Shaping an antibody against a cyanobacterial helix-turn-helix protein

A glutamine sits on a helix in the middle of this site, where two heavy-chain loops of the starting antibody meet it. The target is a helix-turn-helix (HTH) containing protein from Cyanophyceae, possibly just one domain of it, and the binder is an antibody Fv. All structures and binding effects here are predicted from computer models, not measured.

The target sequence is: MMKTSKPQQTQATVLKQIRETLSLTQFEFAAKTGISLSTIQRAESGQREPNLSYEQWKKFTSIARQAGFDPEKLPDRLSEKVAI

The starting design is: VH: QVQLKQSGAELMKPGASVKISCKATGYTFTDYAFEWVKQRPGHGLEWIGEILPLLGDINYNEKFKGKATLTADTSSNTAYMQLSSLTSEDSAVYYCARIGLNSGVIPIGRALGFWGQGTSVTVSS VL: DIQLTQSPASLSASVGETVTITCRASGNIEKYLAWYQQKQGKSPQLLVYNTNSLMDGVPSRFSGSGSGTQYSLKINSLQPEDFGNYYCQHIRGLRWTFGGGTKLELK

Co-folded model of the target and the binder:
């Protein structure tokens, strides 16, 4: 396979993209969403799809909108890595 | 159509308080934060703070803590900013604003695409 | 907090000229920068977000560029309606900072 001349694309989960757009640490993001720190860490690394309660989902979607993301256009899996 | 309509101009005396309103239409009120911005005549823009109506979270620019108080009323779809202990330094136009997403696939960043018309506050000396 | 320094503070130019306004950040803002236009007596209007993405309805004569700590707004072939104030803004994080502004005046 021929190596392209373009820079390698970086990949990050949408959860990480939302958090970093707000300049939040994982700990601060956990506090704002009510999602445990370990759940955030595993989801951002792509290891595990988070199970969110209804309350966690409401807080998460509010925070996603603050970061300029439309919750209806997010990928089906929050732990999925996408190009940034 | 997203619209932010602000209350009218205020002429105030030093030491008084004033409350500015920002009524939102065209979207679900609790979906987005309200941003407040100060502009003195001939000066630039200063971010005052934001209120997130759904969760009630408030984030202030440290410079405006104790000066500005942000509230929101979901029954009237209206955000408010109260300025206390007015001085001549508070004479300015005050804007409410909201993040404005483009229609694109990847809206990155917190750019302010919707602005109220501004409320002029004049504090007599 | 990130500090934004715009230059020049004011600029005189004629219709048809090309001008460039700069915005320098005190730290790397990773292209999280917006540009606003404000005409006298009116609210600011978002022109550019994320360094180089134009809002719908903004003429193609406007273009943004930059990376790291240095960013620019270029206006090709100035039109009469382009005169006014321009502000850059850091659009990442829970706190916003604006540049000091650039007043673009008809020569």
């Amino acid at each position: 396979m021929m190596k392209t001349s373009k820079p390698q694309q970086t990949q990050a989960t949408v959860l990480k993209q939302i958090r970093e757009t707000l300049s939040l640490t994982q700990f601060e993001f956990a506090a704002k969403t009510g999602i445990s720190l370990s759940t955030i860490q595993r989801a951002e690394s792509g290891q595990r799809e988070p199970n969110l309660s209804y309350e966690q989902w409401k807080k998460f979607t509010s925070i996603a909108r603050q970061a300029g993301f439309d919750p209806e256009k997010l990928p089906d899996r929050l732990s999925e890595k996408v190009a940034i | 159509q997203v619209q932010l309509k602000q209350s009218g101009a205020e002429l105030m005396k030093p030491g008084a308080s004033v409350k500015i309103s920002c009524k939102a239409t065209g979207y679900t009120f609790t979906d987005y934060a309200f941003e407040w911005v100060k502009q003195r005549p001939g000066h630039g823009l200063e971010w005052i703070g934001e209120i997130l109506p759904l969760l009630g979270d408030i984030n202030y620019n440290e410079k405006f803590k104790g000066k500005a108080t942000l509230t929101a009323d979901t029954s009237s779809n209206t955000a408010y900013m109260q300025l206390s202990s007015l001085t001549s330094e508070d004479s300015a136009v005050y804007y409410c604003a909201r993040i404005g997403l483009n229609s694109g696939v990847i809206p990155i960043g917190r750019a302010l695409g919707f602005w109220g018309q501004g409320t002029s506050v004049t504090v007599s000396s | 907090d990130i500090q934004l320094t715009q230059s020049p503070a004011s600029l005189s130019a004629s219709v048809g000229e090309t001008v460039t306004i700069t915005c320098r950040a005190s730290g790397n803002i990773e292209k999280y920068l917006a540009w606003y236009q404000q005409k006298q007596g009116k609210s600011p209007q978002l022109l550019v977000y994320n360094t180089n993405s134009l809002m719908d309805g903004v003429p193609s004569r406007f273009s943004g560029s930059g990376s790291g700590t240095q960013y620019s707004l270029k206006i090709n072939s100035l039109q009469p309606e382009d005169f006014g104030n321009y502000y850059c803004q850091h659009i990442r994080g829970l706190r916003w900072t604006f540049g000091g502004g650039t007043k673009l005046e008809l020569k």

Numbering runs sequentially along each chain, not by an antibody convention. The glutamine is target Gln66, initially touched by heavy-chain Leu52, Ile99 and Arg110. Beside it, target Arg65 forms a salt bridge with heavy-chain Asp31, while the light chain's third loop lies along target Glu20 to Leu24. Each trial modifies the best design so far and is compared with it.

Is predicted binding up, down or flat after changing heavy-chain leucine 52 to arginine? Flat. Leucine simply rests against target Gln66, whereas arginine keeps that contact and adds hydrogen bonds to target Ser62 and Gln66. It also brings a positive charge close to target Lys32, and repulsion may cancel the benefit.

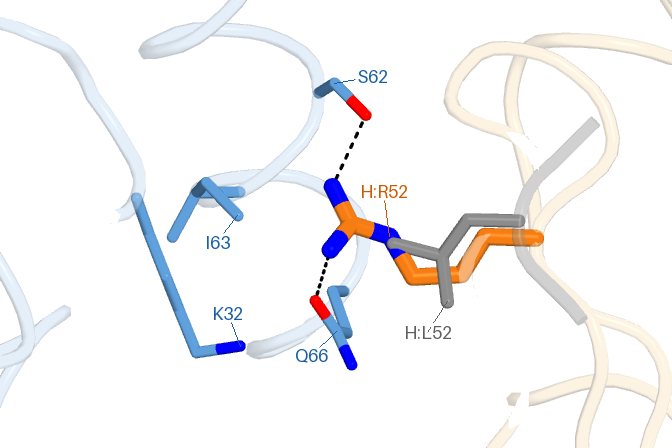
Heavy-chain leucine 52 to arginine near target Lys32, Ser62 and Gln66, with the old side chain gray, the new one orange and the target's residues blue. In every panel, a dashed line is a polar contact in that particular model; only those that persist from model to model count as bonds in the text.

Do the models show a gain, a loss or no change from heavy-chain tyrosine 32 to leucine? No change. Both side chains lie against target Arg65, suggesting that this contact does not need an aromatic ring.

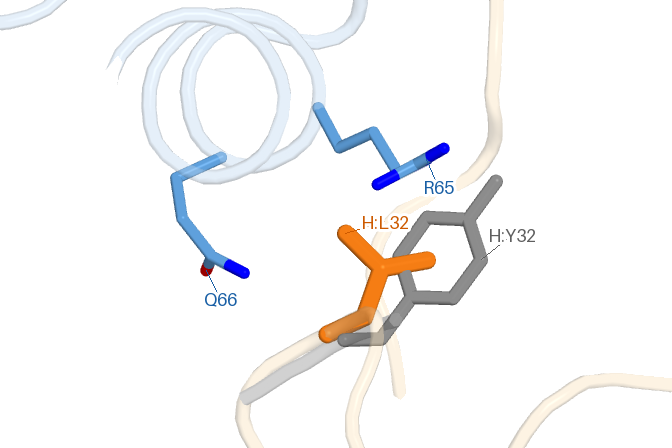
Heavy-chain tyrosine 32 to leucine, with target Arg65 and Gln66.

Is heavy-chain glycine 104 to serine likely to harm binding? No, it is predicted to be neutral. Glycine and serine both only graze target Lys73, so the added hydroxyl appears to find little to do.

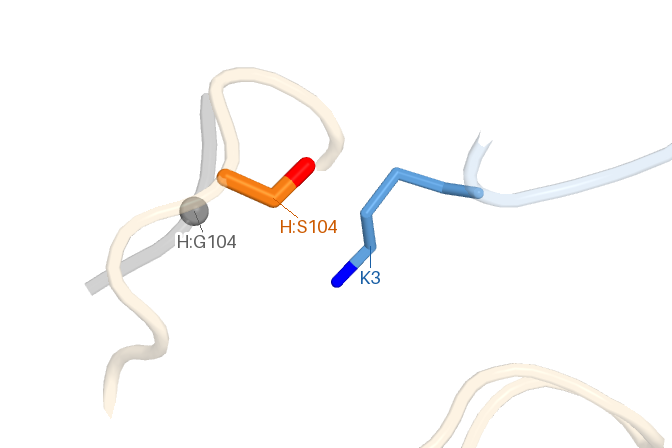
Heavy-chain glycine 104 to serine, with target Lys3.

Which way does predicted binding move with heavy-chain serine 103 to arginine plus glycine 109 to alanine? Far down. Originally, Ser103 brushes target Lys73 and Gly109 brushes target Thr21, Ala67 and Gly68, but the variant cannot be placed reliably on the target. Arginine might repel the lysine, or alanine might crowd a tight spot; this trial cannot separate the two.

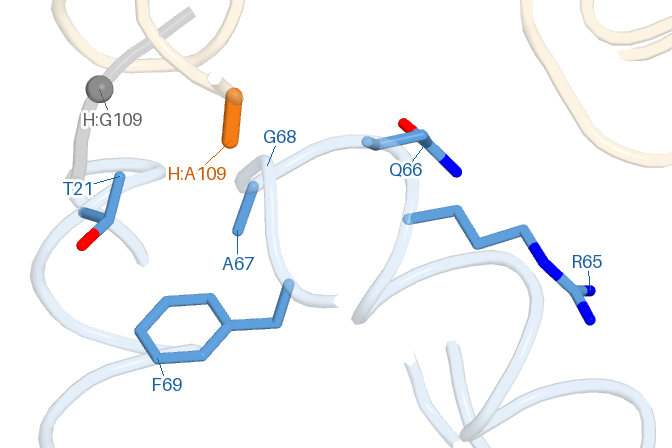
Heavy-chain glycine 109 to alanine, with the variant laid onto the earlier design's pose beside target Thr21 and Arg65 to Phe69.

Does heavy-chain leucine 54 to asparagine bring a predicted gain, a loss or no change? No change. Leucine makes glancing contact with target Lys58 and Ser62, and asparagine with the serine alone. At the fringe of the interface, the switch from nonpolar to polar seems to matter little.

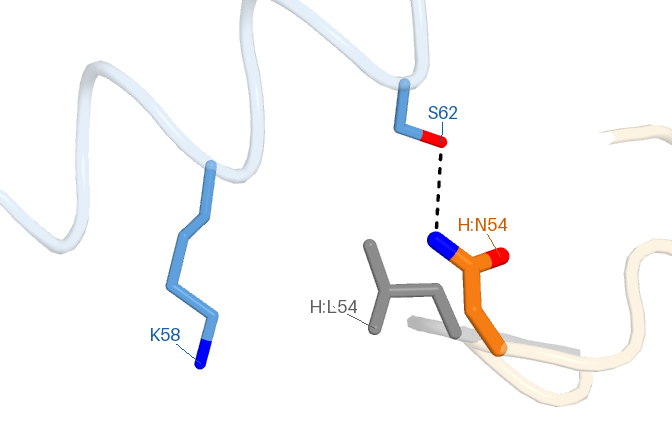
Heavy-chain leucine 54 to asparagine, with target Lys58 and Ser62.

Would heavy-chain glycine 109 to phenylalanine be expected to hurt binding? Yes, it is likely harmful. With a ring replacing the glycine next to target Thr21, Ala67 and Gly68, the modelled binding position becomes uncertain. There may be no room for a side chain, or the loop may need a backbone shape that comes easily only to glycine.

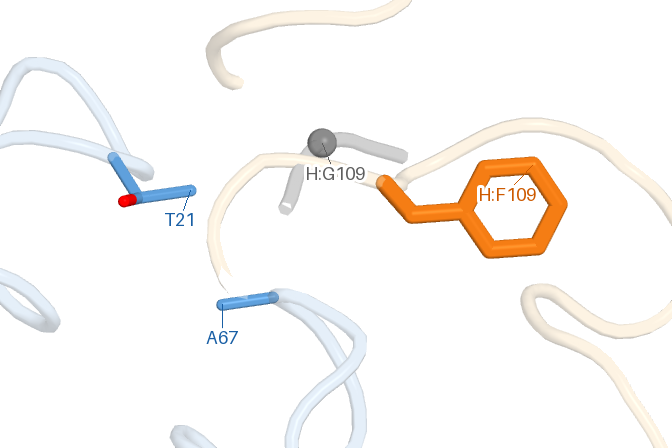
Heavy-chain glycine 109 to phenylalanine, with target Thr21 and Ala67.

Is modelled binding up, down or flat after heavy-chain leucine 52 to aspartate together with glycine 109 to isoleucine? Down by a large margin. No dependable arrangement of the complex emerges, so what replaces the contact between Leu52 and target Gln66 is unknown. Every replacement of Gly109 has come with this problem, which casts suspicion on isoleucine, although aspartate may contribute.

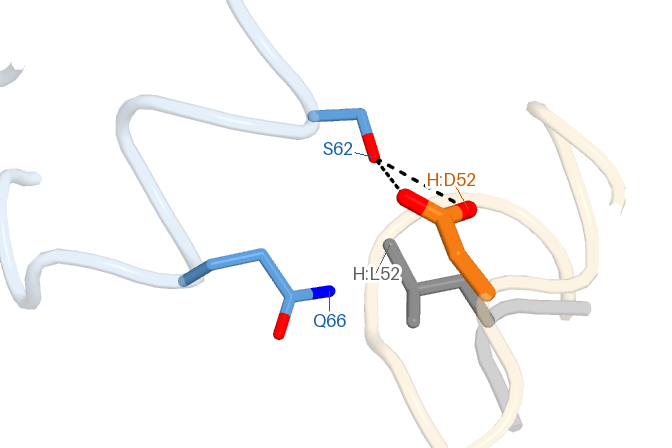
Heavy-chain leucine 52 to aspartate, with target Ser62 and Gln66.

Is a gain, a loss or no change in binding predicted for heavy-chain leucine 55 to arginine? A loss. Leucine leans on target Lys59, whose long hydrocarbon stem can suit a nonpolar neighbor. The arginine variant has no trustworthy placement, plausibly because it brings two positive charges together.

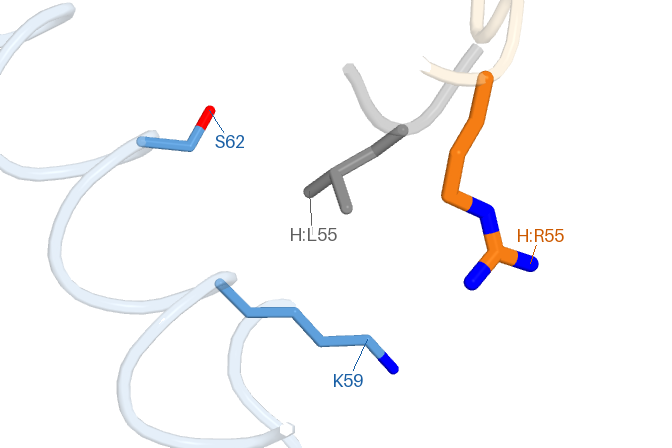
Heavy-chain leucine 55 to arginine, with the variant laid onto the earlier design's pose near target Lys59 and Ser62.

Is heavy-chain proline 107 to serine likely to be harmful to binding? No, it is predicted to be beneficial. Proline only skims target Ala67, Gly68 and Phe69, while serine hydrogen-bonds to the Gly68 backbone and settles against Phe69. Next door, heavy-chain Ile106 gains contact with target Phe69 and Lys73 and a backbone hydrogen bond with target Asp70, though light-chain Leu94 leaves target Leu24.

Proline has a rigid ring and no hydrogen-bond donor, so replacing it probably lets the third heavy-chain loop fit the target's exposed backbone more closely. The design with Ser107 becomes the best design so far.

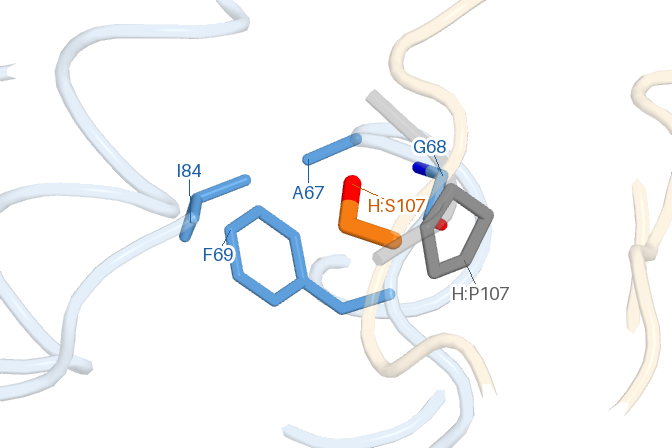
Heavy-chain proline 107 to serine, with target Ala67, Gly68, Phe69 and Ile84.

Does predicted binding rise, fall or hold after heavy-chain aspartate 57 to leucine and glycine 104 to valine? It falls. Asp57 forms a salt bridge with target Lys32, whereas leucine finds no lasting partner. Valine, like glycine, only grazes target Lys73. The lost charge pair is the more evident explanation, but a branched residue could also strain the loop at 104.

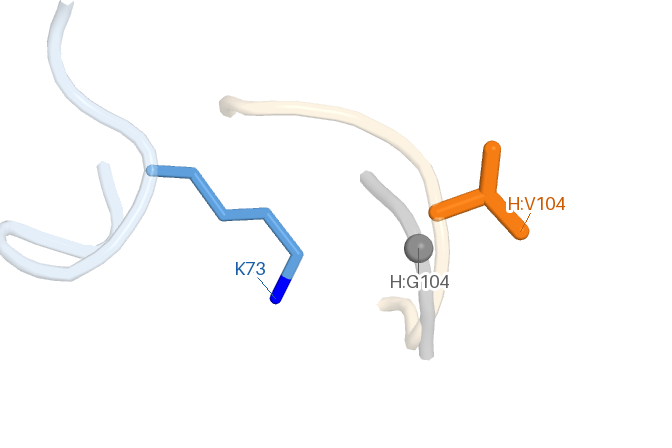
Heavy-chain glycine 104 to valine, with target Lys73.

What do the models give for heavy-chain leucine 52 to asparagine with isoleucine 106 to leucine: gain, loss or no change? A gain. Asparagine trades a nonpolar contact with target Gln66 for hydrogen bonds to target Ser62 and Gln66, and heavy-chain Glu50 also comes against Gln66. Leu106, like isoleucine, touches target Phe69, Lys73 and Leu74 and keeps the backbone bond with target Asp70. Light-chain Arg92 loses a hydrogen bond to target Ser23.

Asparagine reaches the same polar partners as Arg52 did, without the positive charge, which may explain the gain, though two substitutions arrive together. Both join Ser107 in the best design so far.

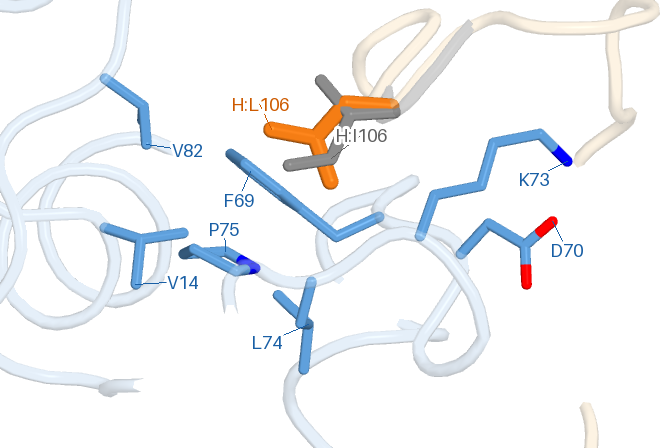
Heavy-chain isoleucine 106 to leucine, among target Phe69, Asp70, Lys73 and Leu74.

Is heavy-chain valine 105 to glycine expected to damage binding? No, it is likely neutral. Valine's faint contact with target Asp70 and Lys73 disappears. The surrounding loop gains contacts with target Ala67 and Gly68, while heavy-chain Glu50 and Asn52 lose hydrogen bonds to target Gln66, and these shifts may offset each other.

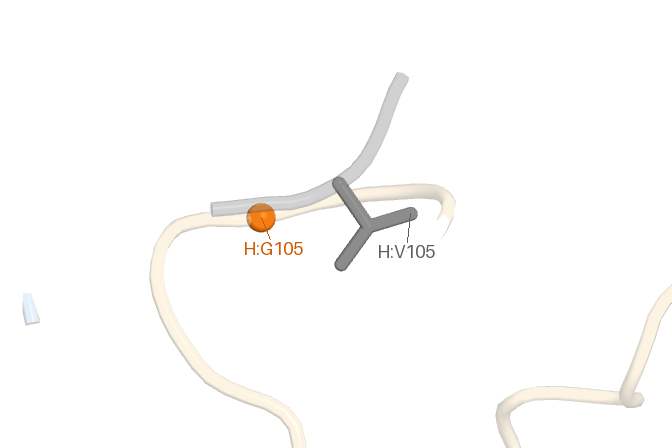
Heavy-chain valine 105 to glycine, with the old binder laid onto the new pose and no target residue close enough to be drawn.

Is predicted binding up, down or flat with light-chain glycine 93 to tyrosine? Flat. Glycine makes a backbone hydrogen bond with target Thr21, and tyrosine rests against that threonine instead. One kind of contact apparently substitutes for the other.

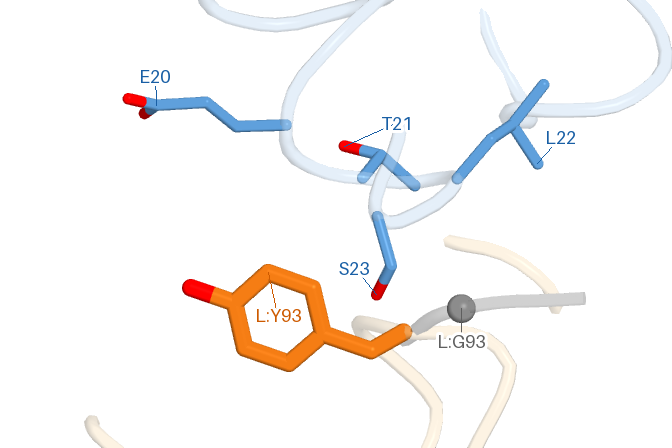
Light-chain glycine 93 to tyrosine, with target Glu20 to Ser23.

Does returning heavy-chain leucine 106 to isoleucine give a computed gain, a loss or no change? No change. Either isomer lies against target Phe69, Lys73 and Leu74 and makes the backbone bond with target Asp70. Because this variant keeps Asn52, it points to the asparagine as the source of the earlier paired gain.

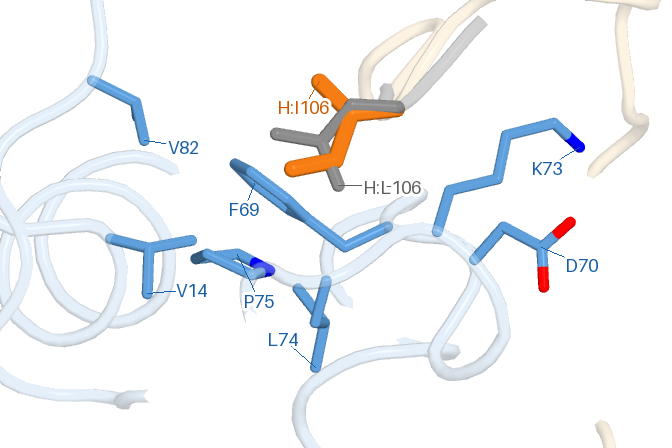
Heavy-chain leucine 106 to isoleucine, among target Phe69, Asp70, Lys73 and Leu74.

Are heavy-chain asparagine 102 to serine and light-chain arginine 92 to glutamine likely to harm binding? No, the pair is predicted to be neutral. Neither residue at heavy-chain position 102 holds on to the target. Light-chain Gln92 keeps arginine's contact with target Thr21 and adds a hydrogen bond to the backbone of target Glu20, while heavy-chain Asn52 loses its bond to target Gln66. The positive charge at 92 looks dispensable.

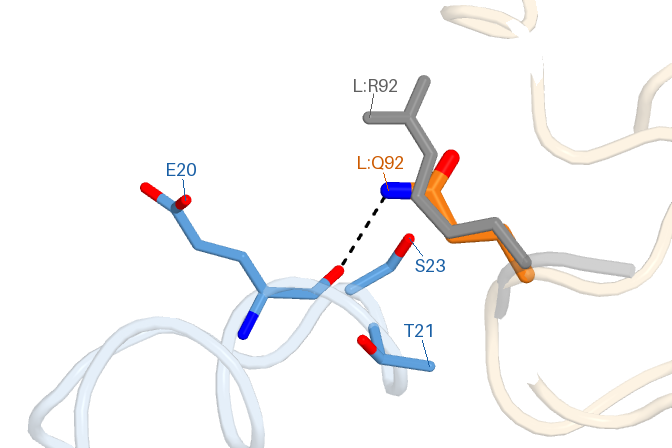
Light-chain arginine 92 to glutamine, with target Glu20, Thr21 and Ser23.

Does modelled binding go up, go down or stay flat after heavy-chain serine 107 to proline? It goes down. Proline touches target Phe69 and Ile84 but cannot make serine's hydrogen bond to the backbone of target Gly68. Heavy-chain Leu106 also loses its backbone bond with target Asp70, and heavy-chain Leu101 leaves that residue. This reversal supports the idea that serine helps seat the whole loop.

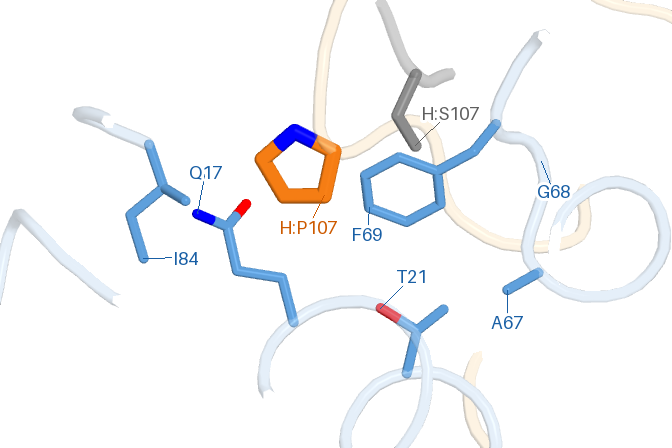
Heavy-chain serine 107 to proline, with target Ala67, Gly68, Phe69 and Ile84.

Is the prediction a gain, a loss or no change for light-chain glutamate 30 to isoleucine plus glycine 93 to aspartate? No change. Position 30 has no stable target contact either way. Asp93 preserves the backbone bond with target Thr21, and also touches and hydrogen-bonds to target Ser23. The contacts do not explain why that addition brings no benefit.

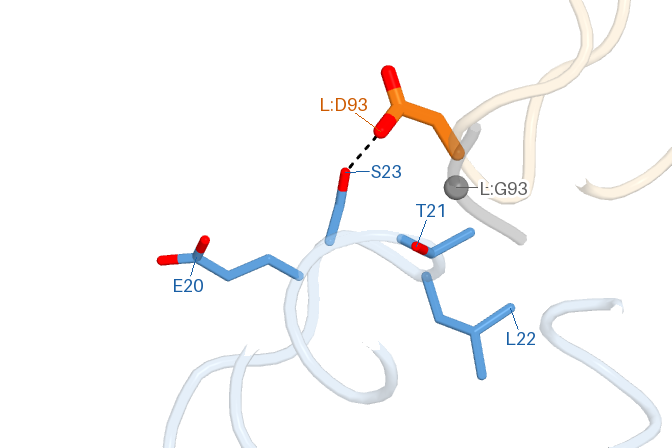
Light-chain glycine 93 to aspartate, with target Glu20 to Ser23.

Would heavy-chain tyrosine 32 to glutamate with valine 105 to aspartate be expected to harm binding? Yes, the pair is likely harmful. Glu32 lies against target Arg65 as tyrosine does, without gaining a salt bridge. Asp105, like valine, only brushes target Asp70 and Lys73. Poorly paired charges or repulsion from Asp70 could be responsible, but the contacts do not settle it.

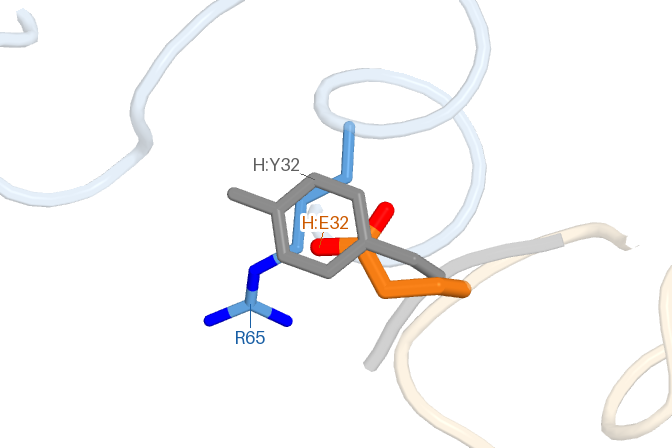
Heavy-chain tyrosine 32 to glutamate, with target Arg65.

The best design overall carries three heavy-chain substitutions: leucine 52 to asparagine, isoleucine 106 to leucine and proline 107 to serine. It is predicted to bind far better than the starting design, with moderate confidence in the modelled interface.

Its sequence is: VH: QVQLKQSGAELMKPGASVKISCKATGYTFTDYAFEWVKQRPGHGLEWIGEINPLLGDINYNEKFKGKATLTADTSSNTAYMQLSSLTSEDSAVYYCARIGLNSGVLSIGRALGFWGQGTSVTVSS VL: DIQLTQSPASLSASVGETVTITCRASGNIEKYLAWYQQKQGKSPQLLVYNTNSLMDGVPSRFSGSGSGTQYSLKINSLQPEDFGNYYCQHIRGLRWTFGGGTKLELK

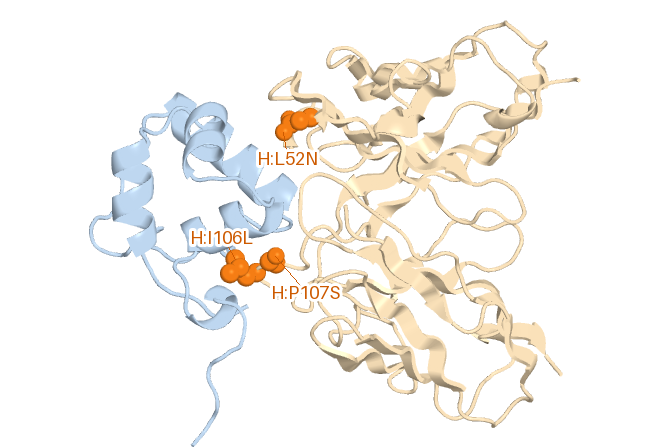
The whole final complex, with the target pale blue, the binder pale orange and the side chains that differ from the start as orange spheres.

What does this target want from a binder? The predictions favor a heavy chain that meets its polar groups and exposed backbone. At target Ser62 and Gln66, that means an uncharged hydrogen-bonding side chain, Asn52, with Glu50, Ile99 and Arg110 also around the glutamine. Along target Gly68 to Leu74, it means a small hydrogen-bond donor, Ser107, beside leucine or isoleucine at 106, with glycine kept at 109.

The favored design also retains heavy-chain Asp31 and Asp57 opposite target Arg65 and Lys32, and nonpolar Leu55 against target Lys59. The light-chain contacts with target Thr21 tolerate several kinds of side chain, though none tried improves predicted binding. In the heavy chain, the predictions argue against proline at 107, bulk at 109 and arginine at 55. Less certainly, since the evidence comes from paired substitutions, they also discourage removing the charge at 57 or adding acids at both 32 and 105.